# A two-helix minibinder against a Methylopila response regulator

Our target was a two-component response regulator from Methylopila sp. Yamaguchi. Its site was a mostly helical surface, with hydrophobic side chains bordered by acidic ones. All the structures and binding outcomes here came from computation, and none from measurement.

The target sequence: MRPMSEKNGIGHLRSVDHETEWPVARLVRELCTAGVPVMAPFRVLILEDDAILALDLETIVCCWTDAEVTACRSIAQARKALTGGFDLALLDIDVVDGKSYEFAESLRSSKLPFAFVSGAMQDDCPETLRDVAFIPKPYTQRAIESIVASAAGGRRHP

The starting binder, 63 residues long: QTIPERLEQRRQAIRRLIRLKIKAQVSDPEEQERRIEEFNRRLDEEFDEMEAILLEEERRRQQ

Modelled complex:
Amino acid sequence: MRPMSEKNGIGHLRSVDHETEWPVARLVRELCTAGVPVMAPFRVLILEDDAILALDLETIVCCWTDAEVTACRSIAQARKALTGGFDLALLDIDVVDGKSYEFAESLRSSKLPFAFVSGAMQDDCPETLRDVAFIPKPYTQRAIESIVASAAGGRRHP
Amino acid sequence: QTIPERLEQRRQAIRRLIRLKIKAQVSDPEEQERRIEEFNRRLDEEFDEMEAILLEEERRRQQ
């Protein structure tokens, strides 16, 4: 009864901010990390402006691995979040502030592994991005798990 | 699809994932079911709140 209810604490006004995480996402994360304390978590950035799909992606990632997920609704928000360091990014192409292609190119330059999760056409991607892993929407849980597993197996924590 | 329909699909998907996760973490079948039931109760509360917020946001955009 109290999940997204307003609170006295600063930064708890989730629905008003739209940039704070949903309490349901925290609930899922609480379960997924119970009994597996990892000091250097696998960090995943999710760029998806649909709140329901963002929750779904975060849930799959958290249940597959002991990951710290940062969900961003815009390219601008994702750029700000990058200062925190990440092991994998899952990117929608079409979001509220445009196409994520230039953002994806910056991830390639910094050697951060990423994949597209999008309803856009892979063949419409710039040539430099056509070899990037591409999961079309509607996606399956297994497809997302496979991308995460590949990145976790080949990635060292910074 | 409507916001309630989309949320219900995701709620059921999360229930399935959580059940699998709890069964992998806990060996006692009675404790498994207790934790699943408690989690599902909290999940329902959170989804009801998310639904209410998203429907209100949708209503405001249409006005």

A script chose replacements in the binder. Each mutant was made from, and compared with, the best design so far, which we will call the template.

## Around target Trp22 and Gln141

We began on the binder's second helix with p.Glu46Asp/p.Glu49Arg/p.Leu54Asp. Glu46 lay against target Pro23 and Val24, Glu49 had no steady partner, and Leu54 touched target Trp22 and Ile52. Predicted binding was greatly reduced, and no reliable pose emerged. Putting a charge against hydrophobic residues at position 54 was a plausible cause, although three simultaneous replacements left that open.

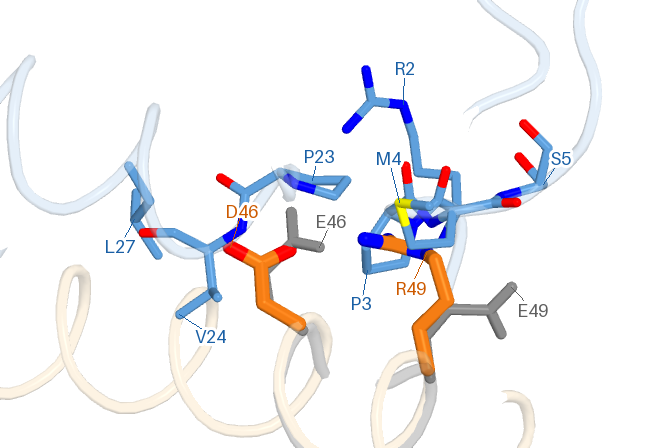
The p.Glu46Asp/p.Glu49Arg replacements on the template's pose near target Met4, Pro23 and Val24, with old side chains gray, new ones orange and target residues blue. Only one of the repeated predictions is pictured each time, with dashes for its possible hydrogen bonds; a bond that most other predictions lack is treated as absent in the text.

Next, p.Leu54Ile changed only the leucine resting on target Trp22 and Ile52. This mutant scored below the template. Isoleucine lost the tryptophan contact and only grazed target Ile52, suggesting that shape mattered as well as hydrophobicity.

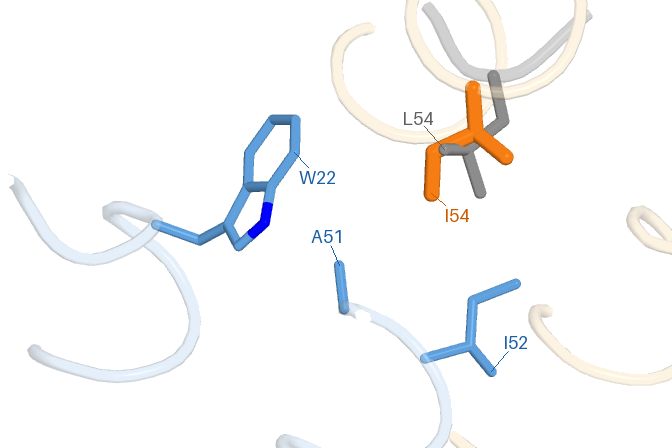
The p.Leu54Ile replacement beside target Trp22, Ala51 and Ile52.

On the first helix, p.Leu17His replaced a leucine that touched target Gln141. Predicted binding was essentially unchanged, and the template stayed. Histidine met target Cys63 and Trp64, hydrogen-bonding to the latter, so it may have traded one contact for others of similar worth.

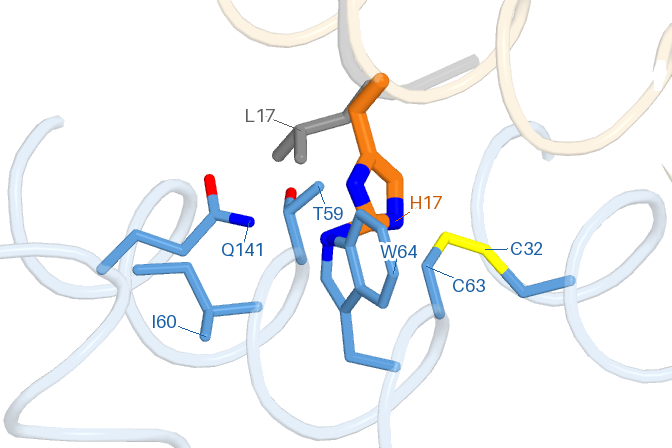
The p.Leu17His replacement with target Cys63, Trp64 and Gln141.

With p.Leu54Arg, we returned to the leucine against target Trp22 and Ile52. The modelled interaction got much weaker, and the binder could not be placed with confidence. Both charges had now accompanied large losses here, consistent with a patch that preferred a nonpolar partner.

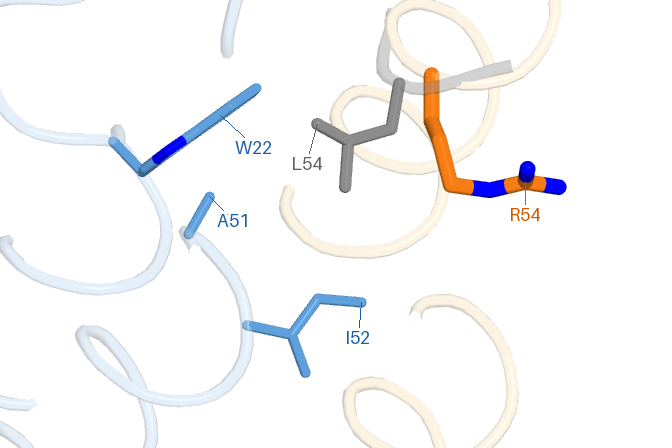
The p.Leu54Arg replacement on the template's pose, near target Trp22 and Ile52.

## Target Ile52 and its surroundings

The mutant p.Leu7Val/p.Glu46Gln/p.Glu49Lys involved both helices. Leu7 contacted target Ile52, Glu46 contacted target Pro23 and Val24, and Glu49 lacked a regular contact. The combination was predicted to impair binding. Each position kept the same partners, or lack of them, so the contacts did not explain the loss.

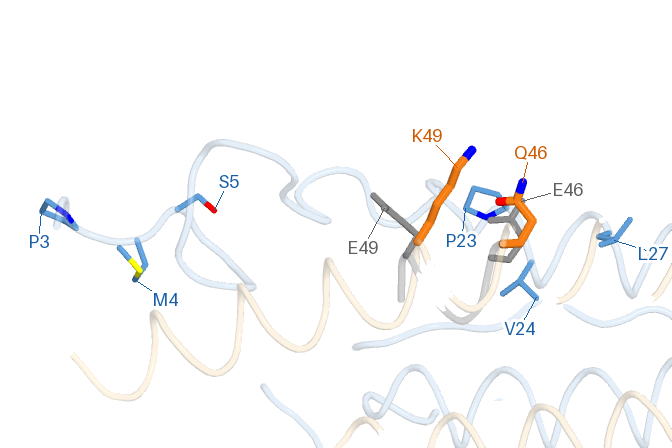
The p.Glu46Gln/p.Glu49Lys replacements near target Met4, Pro23 and Val24.

Then p.Met50Tyr replaced a methionine nestled among target Trp22, Ala51 and Ile52. This mutant was predicted to bind worse. Tyrosine reached the same residues, while binder Lys21 exchanged its hydrogen bond to the target Cys63 backbone for simple packing. A rigid ring perhaps fitted less comfortably than flexible methionine.

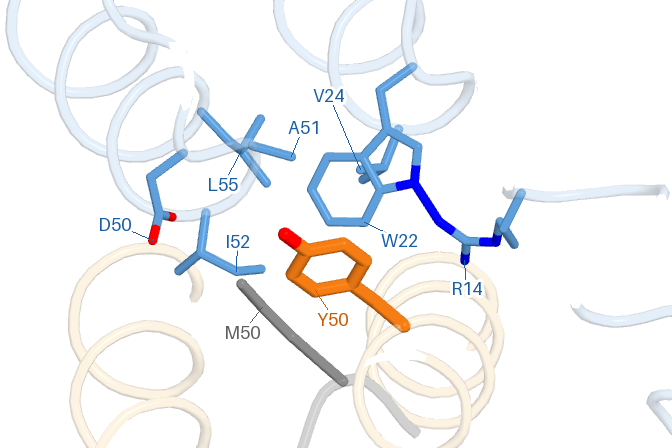
The p.Met50Tyr replacement among target Trp22, Ala51 and Ile52.

In p.Leu7Trp, the leucine touching target Ile52 became the largest aromatic residue. The mutant scored far below the template and had no dependable pose. The indole may have been too bulky for this contact.

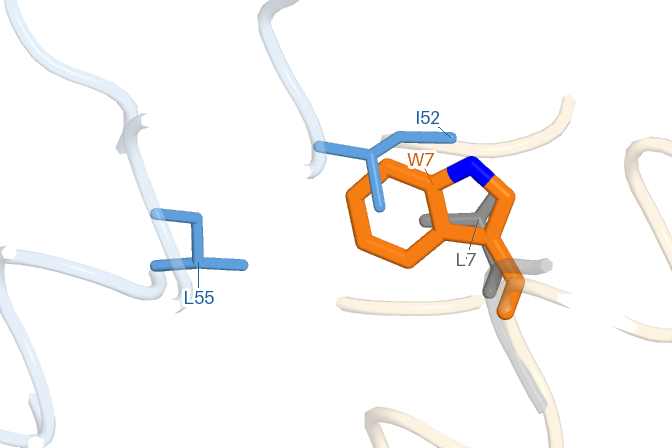
The p.Leu7Trp replacement on the template's pose, beside target Ile52 and Leu55.

With p.Met50Val, a short, branched residue took methionine's place against target Trp22, Ala51 and Ile52. Predicted binding was reduced. Valine retained only the tryptophan contact, although binder Leu17 gained target Cys63. Taken with tyrosine, this suggested that position 50 needed both reach and flexibility.

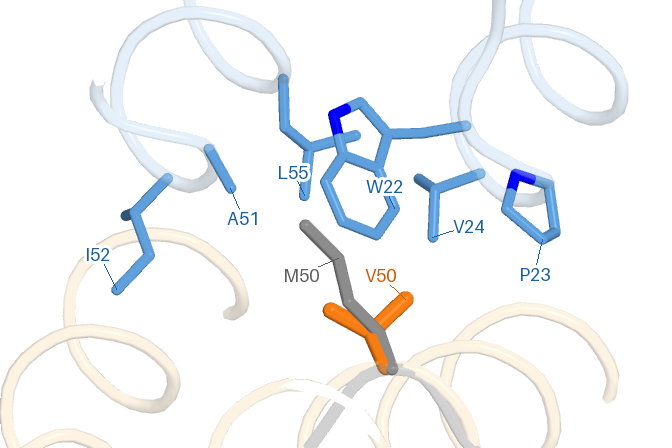
The p.Met50Val replacement with target Trp22, Ala51 and Ile52.

The replacement p.Glu49Gly removed a side chain with no steady target contact. It scored about level with the template and was not kept. Glycine found no partner either. Elsewhere, binder Leu17 gained target Cys63, Arg10 lost target Ile52, and Lys21 lost its bond to the target backbone. The glutamate apparently contributed little.

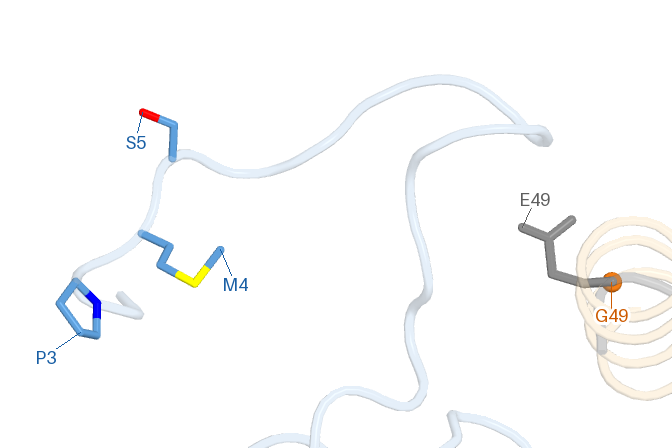
The p.Glu49Gly replacement near target Pro3, Met4 and Ser5.

## Across the site, from target Leu31 to Asp50

Next came p.Leu17Asn/p.Lys21Tyr/p.Glu46Phe. Leu17 touched target Gln141, and Glu46 touched target Pro23 and Val24. Lys21 lay along target Leu31 and Cys32 and hydrogen-bonded to the backbone of target Cys63. Together, the replacements were predicted to impair binding severely. Without a trustworthy pose, this mutant alone could not tell us which was responsible.

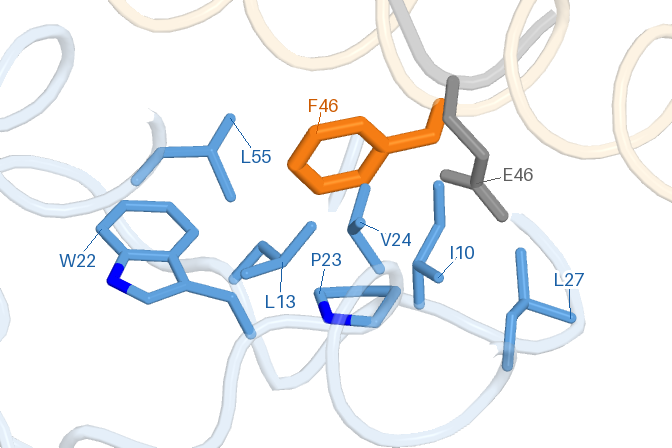
The p.Glu46Phe replacement near target Pro23, Val24 and Leu27.

With p.Leu7Phe, we revisited the leucine beside target Ile52. The modelled interaction got weaker. Phenylalanine kept that contact, while at target Cys63, binder Leu17 gained packing and Lys21 lost its hydrogen bond. The loss was smaller than with tryptophan, as we might expect if bulk was the difficulty.

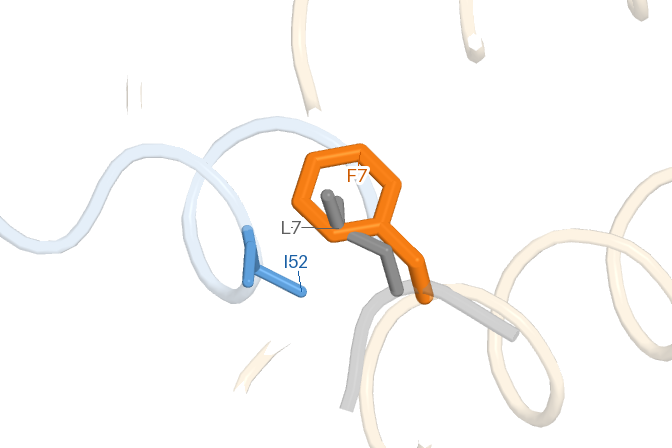
The p.Leu7Phe replacement beside target Ile52.

One position earlier, p.Arg6His replaced an arginine that formed a salt bridge with target Asp50 and leaned on target Ile52. Predicted binding was sharply reduced, with no convincing pose. Histidine, shorter and mostly neutral, probably could not sustain the salt bridge.

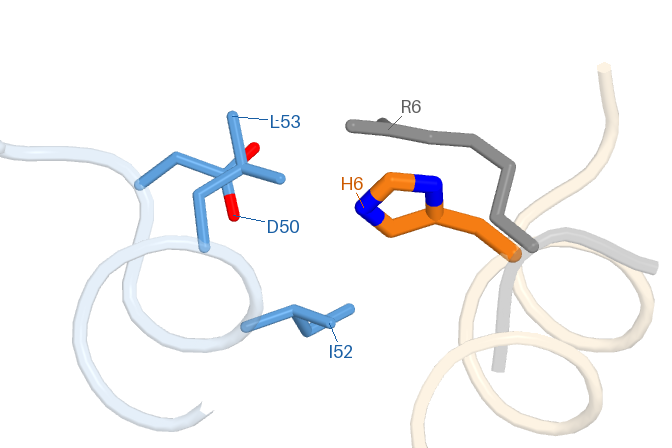
The p.Arg6His replacement with target Asp50, Ile52 and Leu53.

Then p.Glu46Asp, on its own, shortened the acidic side chain against target Pro23 and Val24. It was predicted to improve binding, and this mutant became the template. Aspartate kept both partners. Binder Leu17 gained target Cys63, Ile14 lost target Thr59, and Lys21 lost its bond to the target backbone. These shifts did not clearly explain the gain, but the first mutant's loss now seemed to lie with its other replacements.

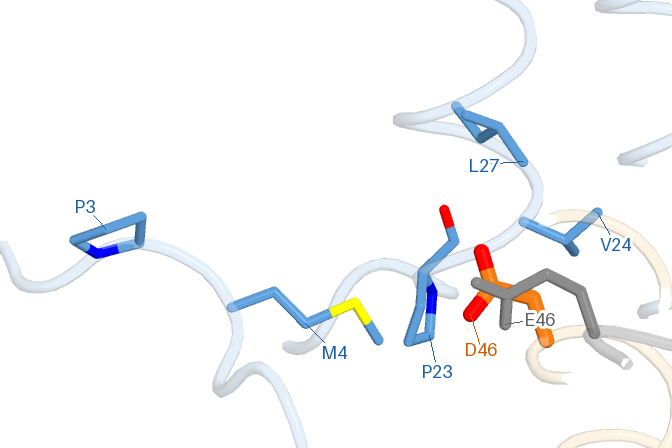
The p.Glu46Asp replacement beside target Pro23, Val24 and Leu27.

On that template came p.Ile18Leu/p.Lys21Tyr/p.Gln25Ile. Ile18 touched target Leu31, Lys21 touched target Leu31 and Cys32, and Gln25 hydrogen-bonded to the backbone of target Ala34. The mutant was predicted to bind far worse, and its placement was uncertain. Tyrosine at position 21 had now appeared in two large losses, making it a suspect.

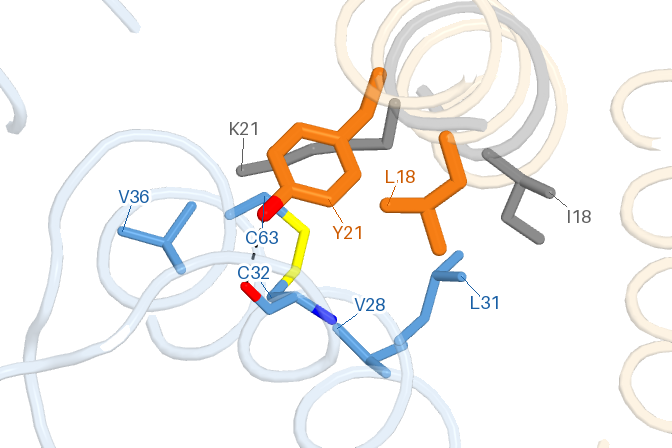
The p.Ile18Leu/p.Lys21Tyr replacements near target Val28, Leu31 and Cys32.

The single replacement p.Lys21Tyr isolated the lysine lying on target Leu31 and Cys32. It scored far below the template, again without a reliable pose. Tyrosine alone was thus enough for a large loss, possibly because the position needed a slender, flexible chain with a positive tip. Its earlier companions remained unjudged.

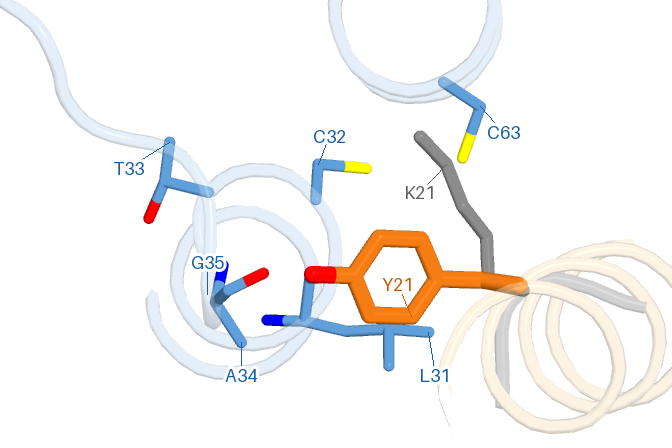
The p.Lys21Tyr replacement on the template's pose, near target Leu31, Cys32 and Cys63.

## The acidic border and target Leu27

In p.Arg6Met, a long, uncharged side chain replaced the arginine contacting target Asp50 and Ile52. The modelled interaction got far weaker, leaving no well-defined complex. Neither methionine nor histidine had substituted for arginine, which pointed to the salt bridge as the important feature.

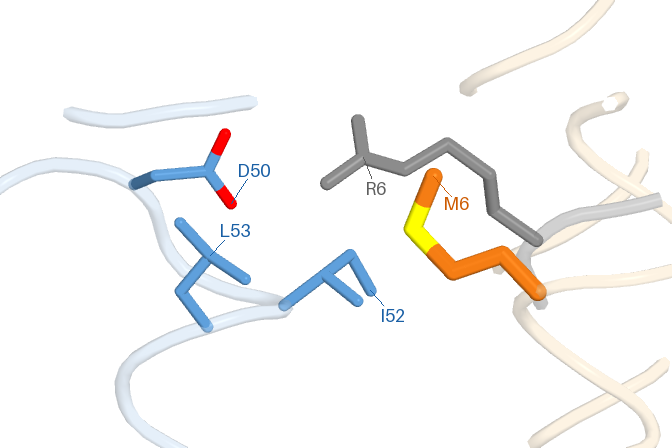
The p.Arg6Met replacement near target Asp50, Ile52 and Leu53.

A helical turn along, p.Arg10Gln replaced an arginine that lay against target Asp56 and formed a salt bridge with it. Predicted binding was greatly improved, and the mutant became the template. Glutamine still touched that aspartate, now with a hydrogen bond. Binder Leu17 gained target Leu31, and binder Phe39 gained target Glu30. The shorter side chain may have let the helices settle better while preserving a polar contact.

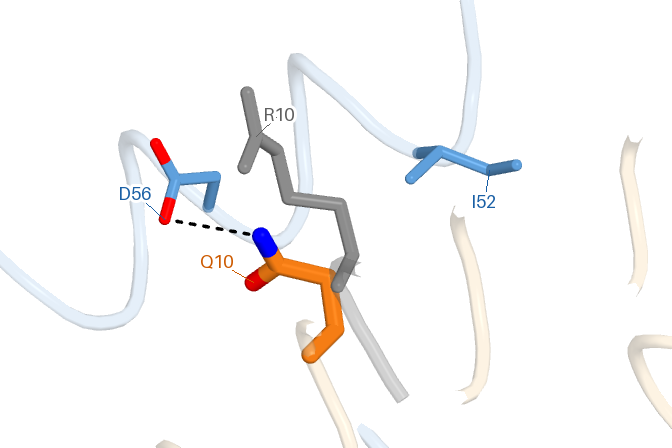
The p.Arg10Gln replacement beside target Ile52 and Asp56.

The mutant p.Phe39Glu/p.Phe47Leu/p.Gln62Asn altered the second helix. Phe39 covered target Leu27, Glu30 and Leu31, Phe47 met target Val24 and Leu55, and Gln62 had no steady partner. It scored above the template, and all three replacements were carried forward. Glu39 only brushed target Leu27, Leu47 kept target Val24, and Asn62 remained unengaged.

Meanwhile, binder Gln10 gained target Ile52 and Leu55, and binder Leu17 gained target Val28, although Lys21 lost target Cys32 and Ile22 lost target Leu31. Removing aromatic bulk perhaps let the first helix reseat, but no single replacement could take the credit.

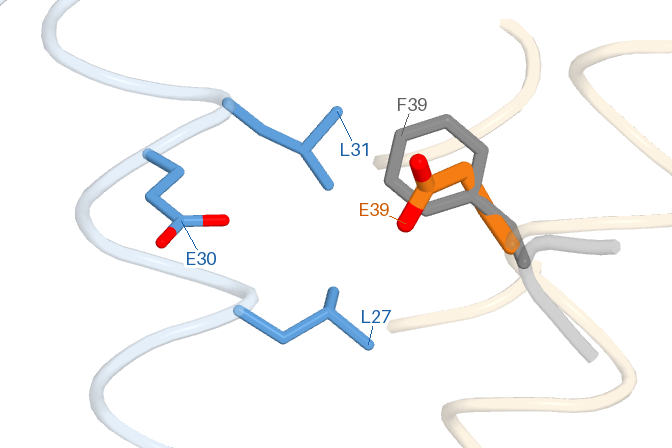
The p.Phe39Glu replacement with target Leu27, Glu30 and Leu31.

With p.Arg42Val, we changed an arginine that rested on target Leu27 and formed a salt bridge with target Glu30. Predicted binding was about the same, so the template was retained. Valine kept the leucine contact without the salt bridge, and binder Ile18 and Gln25 lost, respectively, their packing and hydrogen bond with target Leu31. This charge pair appeared dispensable.

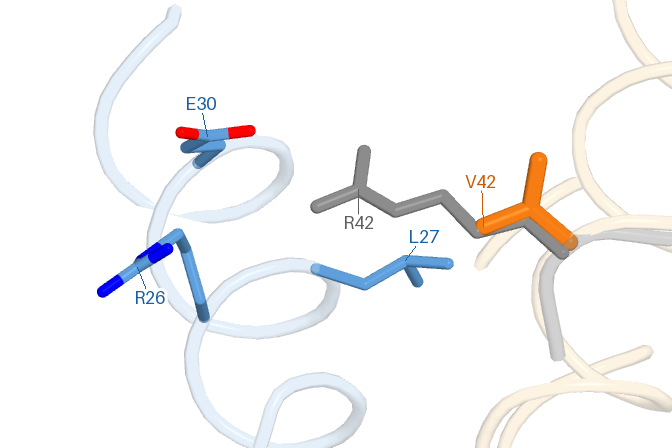
The p.Arg42Val replacement near target Arg26, Leu27 and Glu30.

## The whole interface

The best design carried p.Arg10Gln/p.Phe39Glu/p.Glu46Asp/p.Phe47Leu/p.Gln62Asn. It was predicted to bind far better than the starting binder, with a confidently modelled interface.

Its sequence: QTIPERLEQQRQAIRRLIRLKIKAQVSDPEEQERRIEEENRRLDEDLDEMEAILLEEERRRNQ

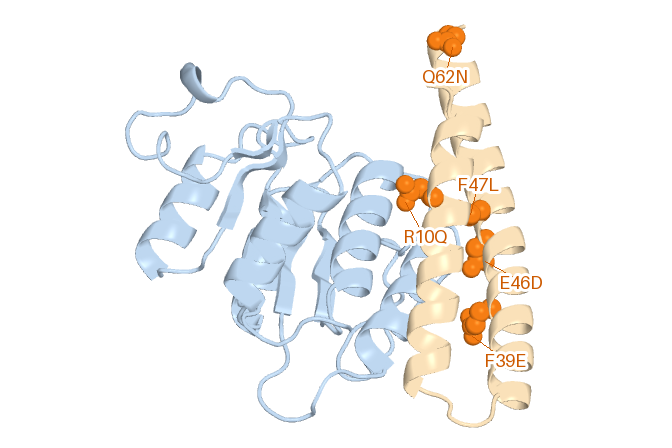
The final complex, with the target pale blue, the binder pale orange and side chains that differ from the start as orange spheres.

So what did this target want from a binder? Around target Trp22 and Ile52, the predictions favored nonpolar side chains of particular shapes: leucine at binder positions 7 and 54, and methionine at 50. They disfavored aromatic rings at 7 and 50, valine at 50, and isoleucine or a charge at 54. Binder Ile14, Leu17 and Ile18 extended the hydrophobic face toward target Val28 and Leu31, although position 17 had tolerated histidine.

Among polar residues, the predictions favored arginine at binder position 6 opposite target Asp50, neutral glutamine at 10 opposite target Asp56, and a short aspartate at 46. They also favored Glu39, Leu47 and Asn62 in the binder, though only as a tested set. Binder Lys21 ended with a salt bridge to target Asp66 and a hydrogen bond to the target Cys62 backbone, and tyrosine was a residue to avoid there. Salt bridges had to be judged individually: predicted binding held without the arginine at 42, improved greatly with glutamine at 10, and fell sharply with either replacement of the arginine at 6.